Tuning an antibody against a YjbQ family protein

The target is a YjbQ family protein from Lachnoclostridium: MFVQKTVIYQEGNGFDITGEIVRAVKESGIKEGLCCVTALSEHTGIVCVPEKRQEILADIWEDLERILPPRTNYKDSSDPARCAGRSKAALTESSKDFIIHEGEVRTWGNVYLLHFSQEEEGRYAITCCG

The starting antibody Fv, numbered sequentially along its heavy (H:) and light (L:) chains: VH: EVQLVQSGAEVKKPGASVKVSCKASGYTFTRYYLYWVRQAPGQGLEWIGEIDPKKGETNFNEKFKSRATLTVDTSTSTAYLELSSLRSEDTAVYYCARTNKEYYWGQGTLVTVSS VL: DIQMTQSPSSLSASVGDRVTITCKASQNIKNQLAWFQQKPGKAPKGLIRSASTLLSGVPSRFSGSGSGTDFTLTISSLQPEDFATYYCQQLHILPFTFGQGTKVEIK

In silico complex, binder last:
């Protein structure tokens, strides 16, 4: 059984998408299977953070900025901030899989969408397969 | 200056097809989705679908999915909406639009479907 | 699909009045809500993005608030050029649905 829902773009540093995942699994009717969350835009990352720990998300954001600043010597000669954002997205992963058991999705903590662009929208898909 | 300039008004018979163009300028065409929206006379706004000009990927309101085709020509920065099997209820002004940070709309294209 | 319900469907007001229009989403859309103004025979014009962020060139008498499911557009002191139809649109989950519109008329 295969059900896919495309869920679109959120602005901001981090946006809790756990609710969207839970709803997509419930609406899929799948009782046993997998839920895959996939970034569909190049400046979008997906991370899991312990439940109710917003300060950890803030720390992750700050750490990414320290490691991947908008340096001027990227081999891609375009906008340094855009280049750094692409690298941040690549390092935070483009997909995550979750188990569906007894019609419920199992997530470790809260699932956040991180968006590393000020100009482009981000996109992600929630795909349920069982 | 971001501009979306649409093709002129069209009169069609039921069962025909129409193709509306939307030429974009003033921004990097492949960086933003383009949306299509329609408005029947005296009615509200109805989202038809969208296209990613970079990948050519489309998403549709299910109402239109079987009859609507969205394409782009990146060499001319132009998007196209084609709507087939026209009915009288397809009479509307059709808009292309781009959102994200600032919102830009084409001037609209009136499509009239009458026998 | 996410249903967007605006209130009221229409209203009459005088220049200088404070006008409030509400928009309710059938499910949580975070802050992914836009407001548009449309005058007869014209394309819609953006007013507010992300529930509360004023777009370029929009007068400061316009403001937006809300998150989750309940959103409000406020015009603090209505001007003659503000008589128009106002729409909300959710930009969170496809398809990007609009509210049915609120017509603001001069009394």
């Amino acid at each position: 059984m295969f059900v896919q829902k495309t869920v679109i773009y959120q602005e901001g540093n981090g946006f809790d998408i756990t609710g969207e995942i839970v709803r997509a699994v419930k609406e899929s009717g799948i009782k046993e299977g997998l839920c895959c969350v996939t970034a569909l835009s190049e400046h979008t990352g997906i991370v899991c953070v312990p439940e109710k720990r917003q300060e950890i998300l803030a720390d992750i954001w700050e750490d990414l900025e320290r490691i991947l600043p908008p340096r001027t010597n990227y081999k891609d000669s375009s906008d340094p901030a855009r280049c750094a954002g692409r690298s941040k997205a690549a390092l935070t992963e483009s997909s995550k899989d979750f188990i569906i058991h007894e019609g419920e999705v199992r997530t470790w903590g809260n699932v956040y969408l991180l968006h590393f662009s000020q100009e482009e929208e981000g996109r992600y898909a929630i795909t349920c397969c069982g | 200056e971001v501009q979306l300039v649409q093709s002129g008004a069209e009169v069609k018979k039921p069962g025909a097809s129409v193709k509306v163009s939307c030429k974009a300028s003033g921004y990097t065409f492949t960086r933003y989705y383009l949306y299509w929206v329609r408005q029947a006379p005296g009615q509200g706004l109805e989202w038809i679908g969208e296209i990613d000009p970079k990948k050519g990927e489309t998403n549709f309101n299910e109402k239109f999915k079987s009859r609507a085709t969205l394409t782009v020509d990146t060499s001319t920065s132009t998007a196209y909406l084609e709507l087939s099997s026209l009915r009288s209820e397809d009479t509307a002004v059709y808009y292309c639009a781009r959102t994200n940070k600032e919102y830009y709309w084409g001037q609209g294209t009136l499509v009239t479907v009458s026998s | 699909d996410i249903q967007m319900t605006q209130s009221p469907s229409s209203l009459s007001a005088s220049v200088g009045d404070r006008v409030t229009i509400t928009c309710k989403a059938s499910q949580n859309i975070k802050n992914q809500l836009a407001w548009f103004q449309q005058k007869p025979g014209k394309a819609p014009k953006g007013l507010i993005r992300s529930a509360s962020t004023l777009l370029s060139g929009v007068p400061s008498r316009f403001s937006g608030s809300g998150s989750g499911t309940d959103f409000t557009l406020t015009i603090s002191s209505l001007q003659p050029e503000d008589f128009a139809t106002y729409y909300c649109q959710q930009l969170h989950i496809l398809p990007f649905t609009f509210g049915q519109g609120t017509k603001v008329e001069i009394k």

All structures and changes in binding described here are computed predictions, not measurements.

Problem: L:K30 forms a salt bridge with target E20 and hydrogen-bonds to the backbone of target D16. Would you expect L:K30Y to improve, impair or maintain binding?

Solution: It likely impairs binding. Tyrosine rests against target F15 and E20, but that packing apparently cannot replace lysine's charge pairing and hydrogen bond. The starting design remains the reference, the best so far.

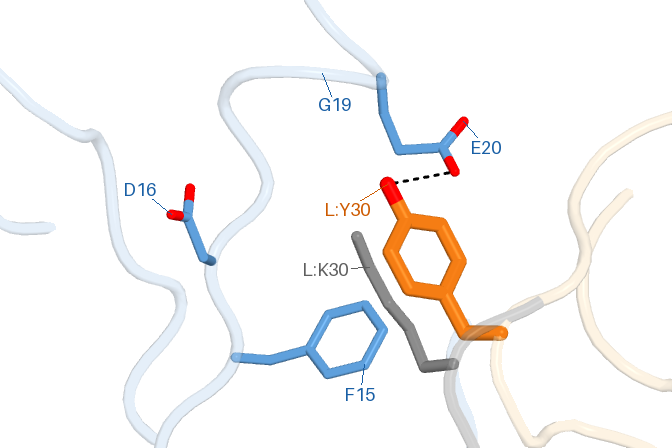
L:K30Y beside target F15, D16 and E20, with the old side chain gray, the new one orange and target residues blue. Here and below, any dashes link polar atoms that lie close in one sampled model; the discussion ignores those that don't recur across predictions.

Problem: L:Q27 lies against target R23 and hydrogen-bonds to it. What does L:Q27W do to the strength of the complex?

Solution: It is predicted to weaken it greatly, and is dropped. The candidate has no reliable binding pose, so contacts cannot explain why. Tryptophan may be too bulky for this polar spot beside a target helix.

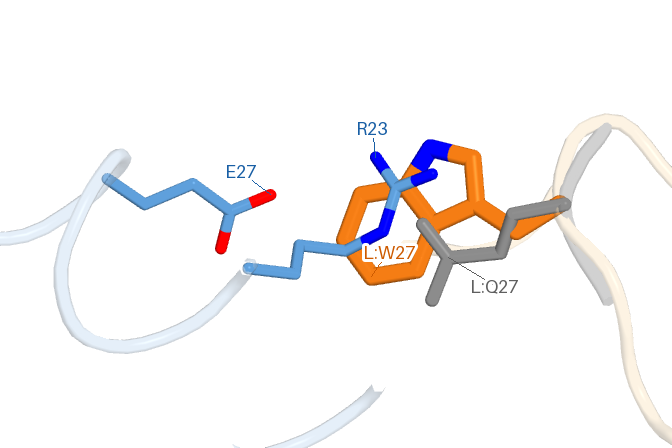
L:Q27W overlaid on the reference pose, near target R23 and E27.

Problem: H:Y33 packs against target E121 and R123, and L:F96 against target I8. Does H:Y33I/L:F96Y improve recognition of the target?

Solution: No, predicted recognition worsens sharply, and the reference stands. The antibody cannot be placed with confidence, and either mutation could be responsible.

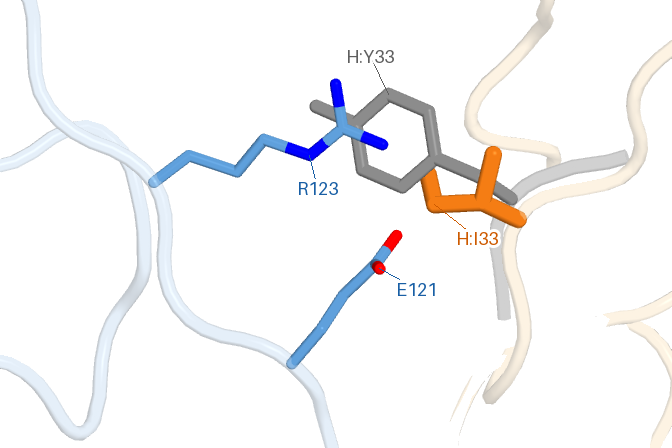
H:Y33I overlaid on the reference pose, near target E121 and R123.

Problem: L:I93 and L:F96 touch V7 and I8, respectively, on a target strand. Is L:I93L/L:F96Y likely to improve, impair or maintain binding?

Solution: It likely impairs binding severely, again without a trustworthy pose, and is discarded. Both candidates containing L:F96Y fare badly, hinting that a hydroxyl is unwelcome beside nonpolar I8, but neither isolates that mutation.

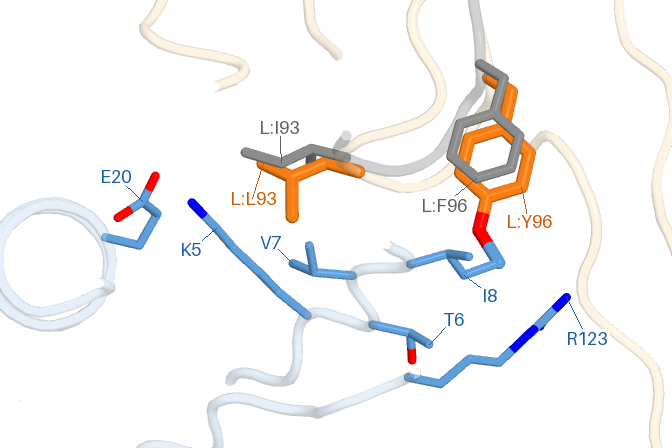
L:I93L/L:F96Y with target residues including V7, I8 and R123.

Problem: L:H92 pairs backbone to backbone with target I8, and both touches and hydrogen-bonds to target E20. L:I93 sits against target V7. What does L:H92R/L:I93W do to the strength of the complex?

Solution: The predicted complex is much weaker, so the reference stays. There is no dependable pose to inspect, though the larger side chains could crowd the backbone pairing.

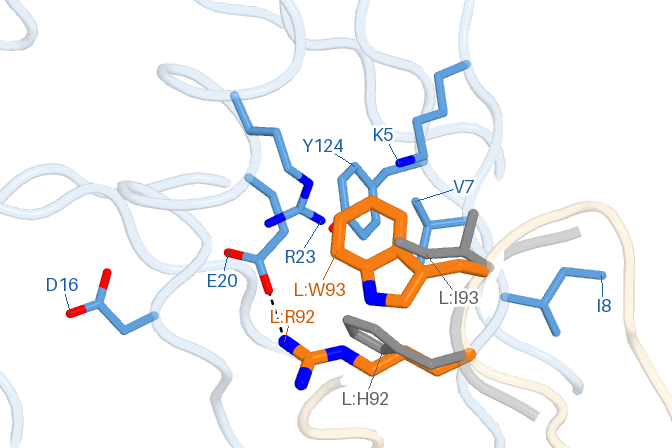
L:H92R/L:I93W with target residues including V7, I8 and E20.

Problem: H:Y32 leans on target E119, and L:F96 on target I8. Does H:Y32H/L:F96L improve recognition?

Solution: Yes, predicted recognition improves, and this candidate becomes the reference. Both smaller side chains only graze their old partners, while hydrogen bonds appear from the H:T99 backbone to target Q10 and from L:H92 to the target I8 backbone. Less bulk may let the loops settle better, though neither mutation can take sole credit.

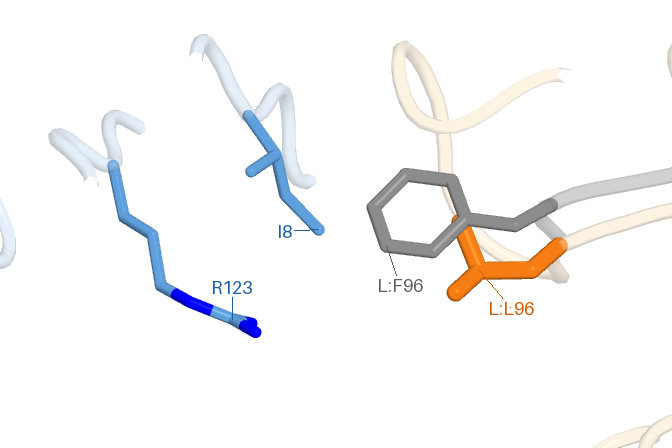
L:F96L beside target I8 and R123.

Problem: H:N100, in CDR-H3, hydrogen-bonds to the backbone of target E119. Should H:N100F improve, impair or maintain binding?

Solution: It likely improves binding, and joins the reference. Phenylalanine spreads across target Q10, E119, E120 and E121. Even these polar residues have methylene groups for a ring to cover, and that packing seems to outweigh losing the asparagine's hydrogen bond and another between H:Y103 and target Q10.

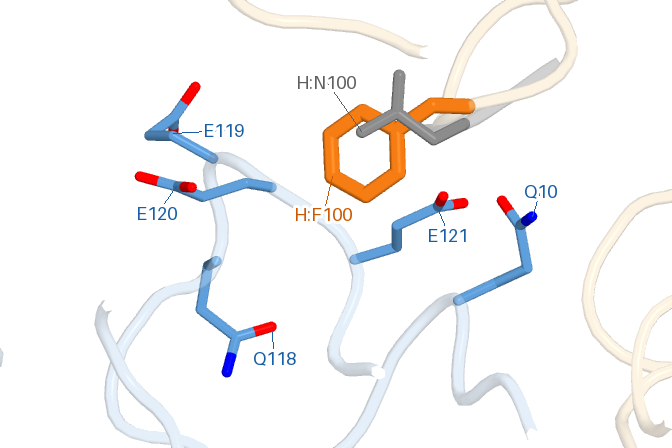
H:N100F among target Q10 and Q118 through E121.

Problem: L:L94 pairs its backbone with that of target T6 and packs against target T6 and I8. What does L:L94R do to the strength of the complex?

Solution: It weakens the modelled complex greatly, and is not kept. Arginine only brushes target T6 and V7, and the backbone pairing disappears, as do the recently gained hydrogen bonds of H:T99 and L:H92. Despite some new contacts elsewhere, a long, charged side chain seems to unseat CDR-L3 from the strand.

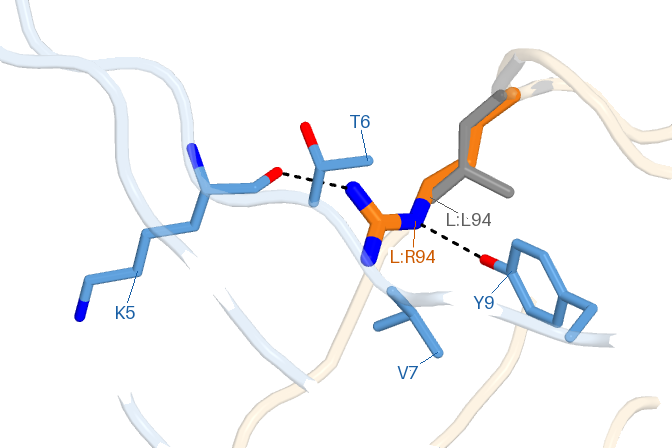
L:L94R near target T6 and V7, with the reference antibody overlaid on the new pose.

Problem: H:Y33 now rests on target R123, while L:Q27 still touches and hydrogen-bonds to target R23. Does H:Y33D/L:Q27Y improve recognition?

Solution: No, predicted recognition worsens, and the reference holds. Aspartate forms a salt bridge with R123 but sits near the similarly charged target E121, and the bridge from H:K54 to target E42 is lost. The new tyrosine packs against target E20 and R23 without glutamine's hydrogen bond. Either trade could be costly.

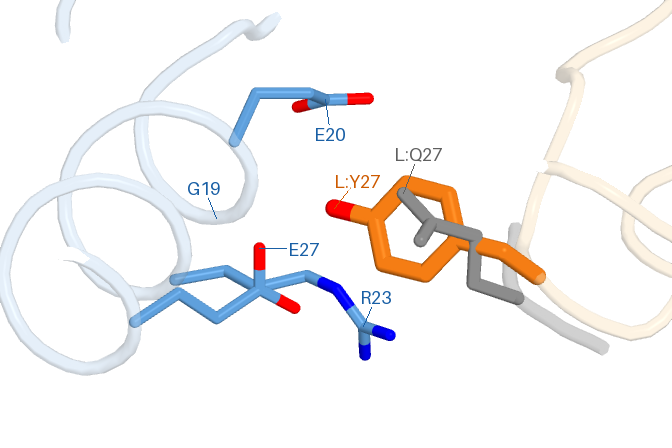
L:Q27Y beside target E20, R23 and E27.

Problem: The H:T99 backbone hydrogen-bonds to target Q10. L:Q32 touches target Y9 and hydrogen-bonds to the Q10 backbone. Would H:T99S/L:Q32L improve, impair or maintain binding?

Solution: It likely maintains binding, so the reference is unchanged. Serine keeps the backbone bond, which needs no particular side chain. Leucine gives up glutamine's contacts and only skims target I8, while L:H92 gains packing against target E20, perhaps compensating.

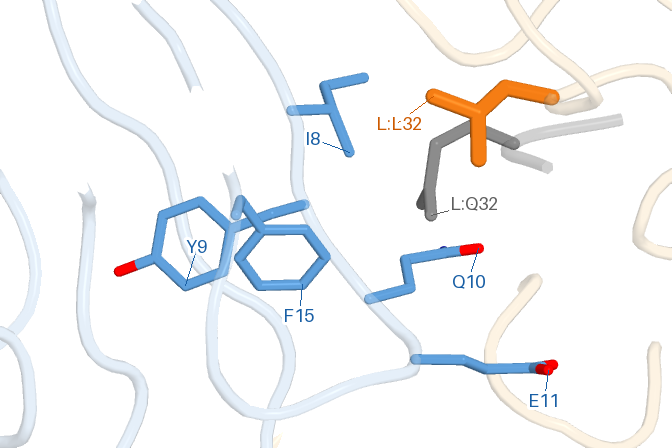
L:Q32L with target residues including I8, Y9 and Q10.

Problem: H:Y33 contacts target R123, and H:F100 covers target Q10 and E119 through E121. What does H:Y33D/H:F100V do to the strength of the complex?

Solution: It is predicted to weaken it greatly, and is set aside. Aspartate again pairs with R123 close to E121, and valine no longer reaches Q10. Hydrogen bonds from H:K101 to the target Q118 backbone and from L:S50 to target E11 also vanish. Charge repulsion and reduced coverage may both contribute.

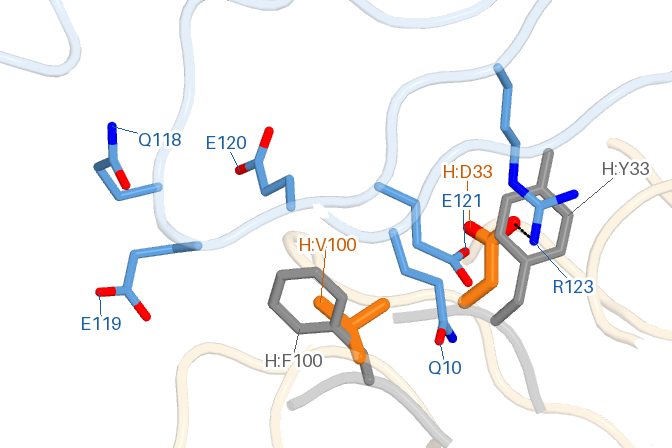
H:Y33D/H:F100V among target Q10, Q118 through E121, and R123.

Problem: The framework residue L:R49 forms a salt bridge with target E11. Does L:R49Q improve recognition?

Solution: No, predicted recognition worsens, and arginine stays. Shorter, neutral glutamine finds no lasting target contact, and the hydrogen bonds gained earlier by H:T99 and L:H92 are lost. The salt bridge may help steady the wider interface.

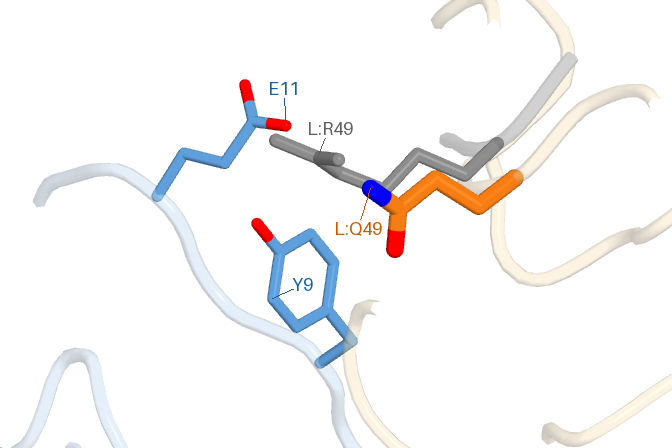
L:R49Q beside target Y9 and E11.

Problem: L:R49F puts an aromatic ring in place of that same partner of target E11. Do you expect it to improve, impair or maintain binding?

Solution: It likely impairs binding, and is dropped. The ring packs against target Q10, but the salt bridge goes, along with hydrogen bonds to Q10 and E11, despite gains at target I8 and E20. Since neither a polar nor an aromatic replacement matches arginine, its charge probably matters.

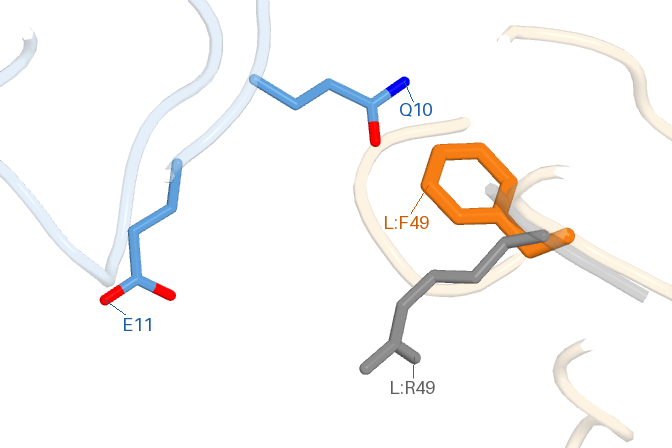
L:R49F beside target Q10 and E11.

Problem: H:T99 bonds to target Q10 through its backbone. L:H92 touches target V7 and Y9, pairs backbones with I8, and also hydrogen-bonds to E20 and the I8 backbone. What does H:T99L/L:H92F do to the strength of the complex?

Solution: It strengthens the predicted complex, and becomes the reference. Both positions keep their own backbone bonds, and phenylalanine packs against target V7 and E20. Elsewhere, H:Y33 regains target E121, H:K55 bonds to the target L40 backbone, and L:Q32 shifts its hydrogen bond to the I8 backbone. A better nonpolar fit may outweigh histidine's lost bonds, but the mutations' effects cannot be separated.

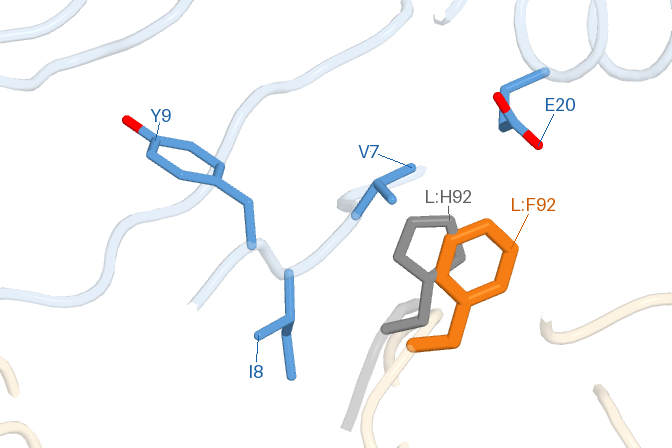
L:H92F beside target V7, I8, Y9 and E20.

The best design carries H:Y32H/H:T99L/H:N100F/L:H92F/L:F96L and is predicted to bind far better than the start, with a confidently modelled interface: VH: EVQLVQSGAEVKKPGASVKVSCKASGYTFTRHYLYWVRQAPGQGLEWIGEIDPKKGETNFNEKFKSRATLTVDTSTSTAYLELSSLRSEDTAVYYCARLFKEYYWGQGTLVTVSS VL: DIQMTQSPSSLSASVGDRVTITCKASQNIKNQLAWFQQKPGKAPKGLIRSASTLLSGVPSRFSGSGSGTDFTLTISSLQPEDFATYYCQQLFILPLTFGQGTKVEIK

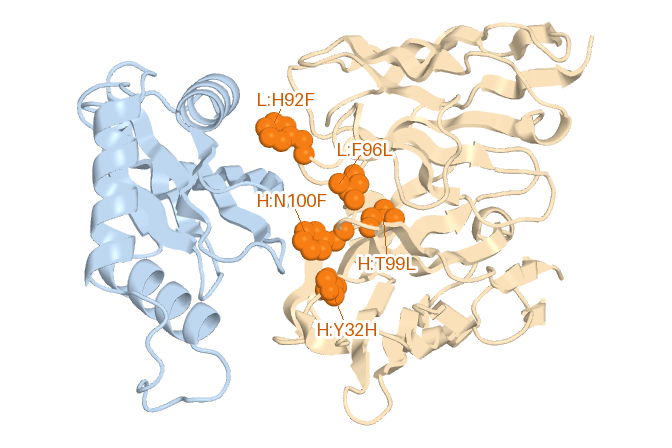
The final complex, with the target pale blue, the antibody pale orange and side chains that differ from the start as orange spheres.

Against this target, the predictions favor a CDR-L3 that pairs its backbone with target T6 and I8 and lines that strand with nonpolar side chains: L:F92, L:I93, L:L94 and L:L96. They also favor aromatic rings at H:100 and H:33, covering the target's acidic E119 to E121 loop and nearby R123.

Around that packing, the preferred designs keep complementary polar partners: L:K30 for target E20, L:R49 for target E11 and L:Q27 for target R23. H:Y35 and H:E50 also engage target R123, though no candidate varies them. The predictions argue against neutralizing L:K30 or L:R49, or putting tryptophan at L:27 or arginine at L:94. Tyrosine at L:96, smaller residues at H:33 and the bulky L:H92R/L:I93W combination also look risky, though that evidence comes only from paired mutations.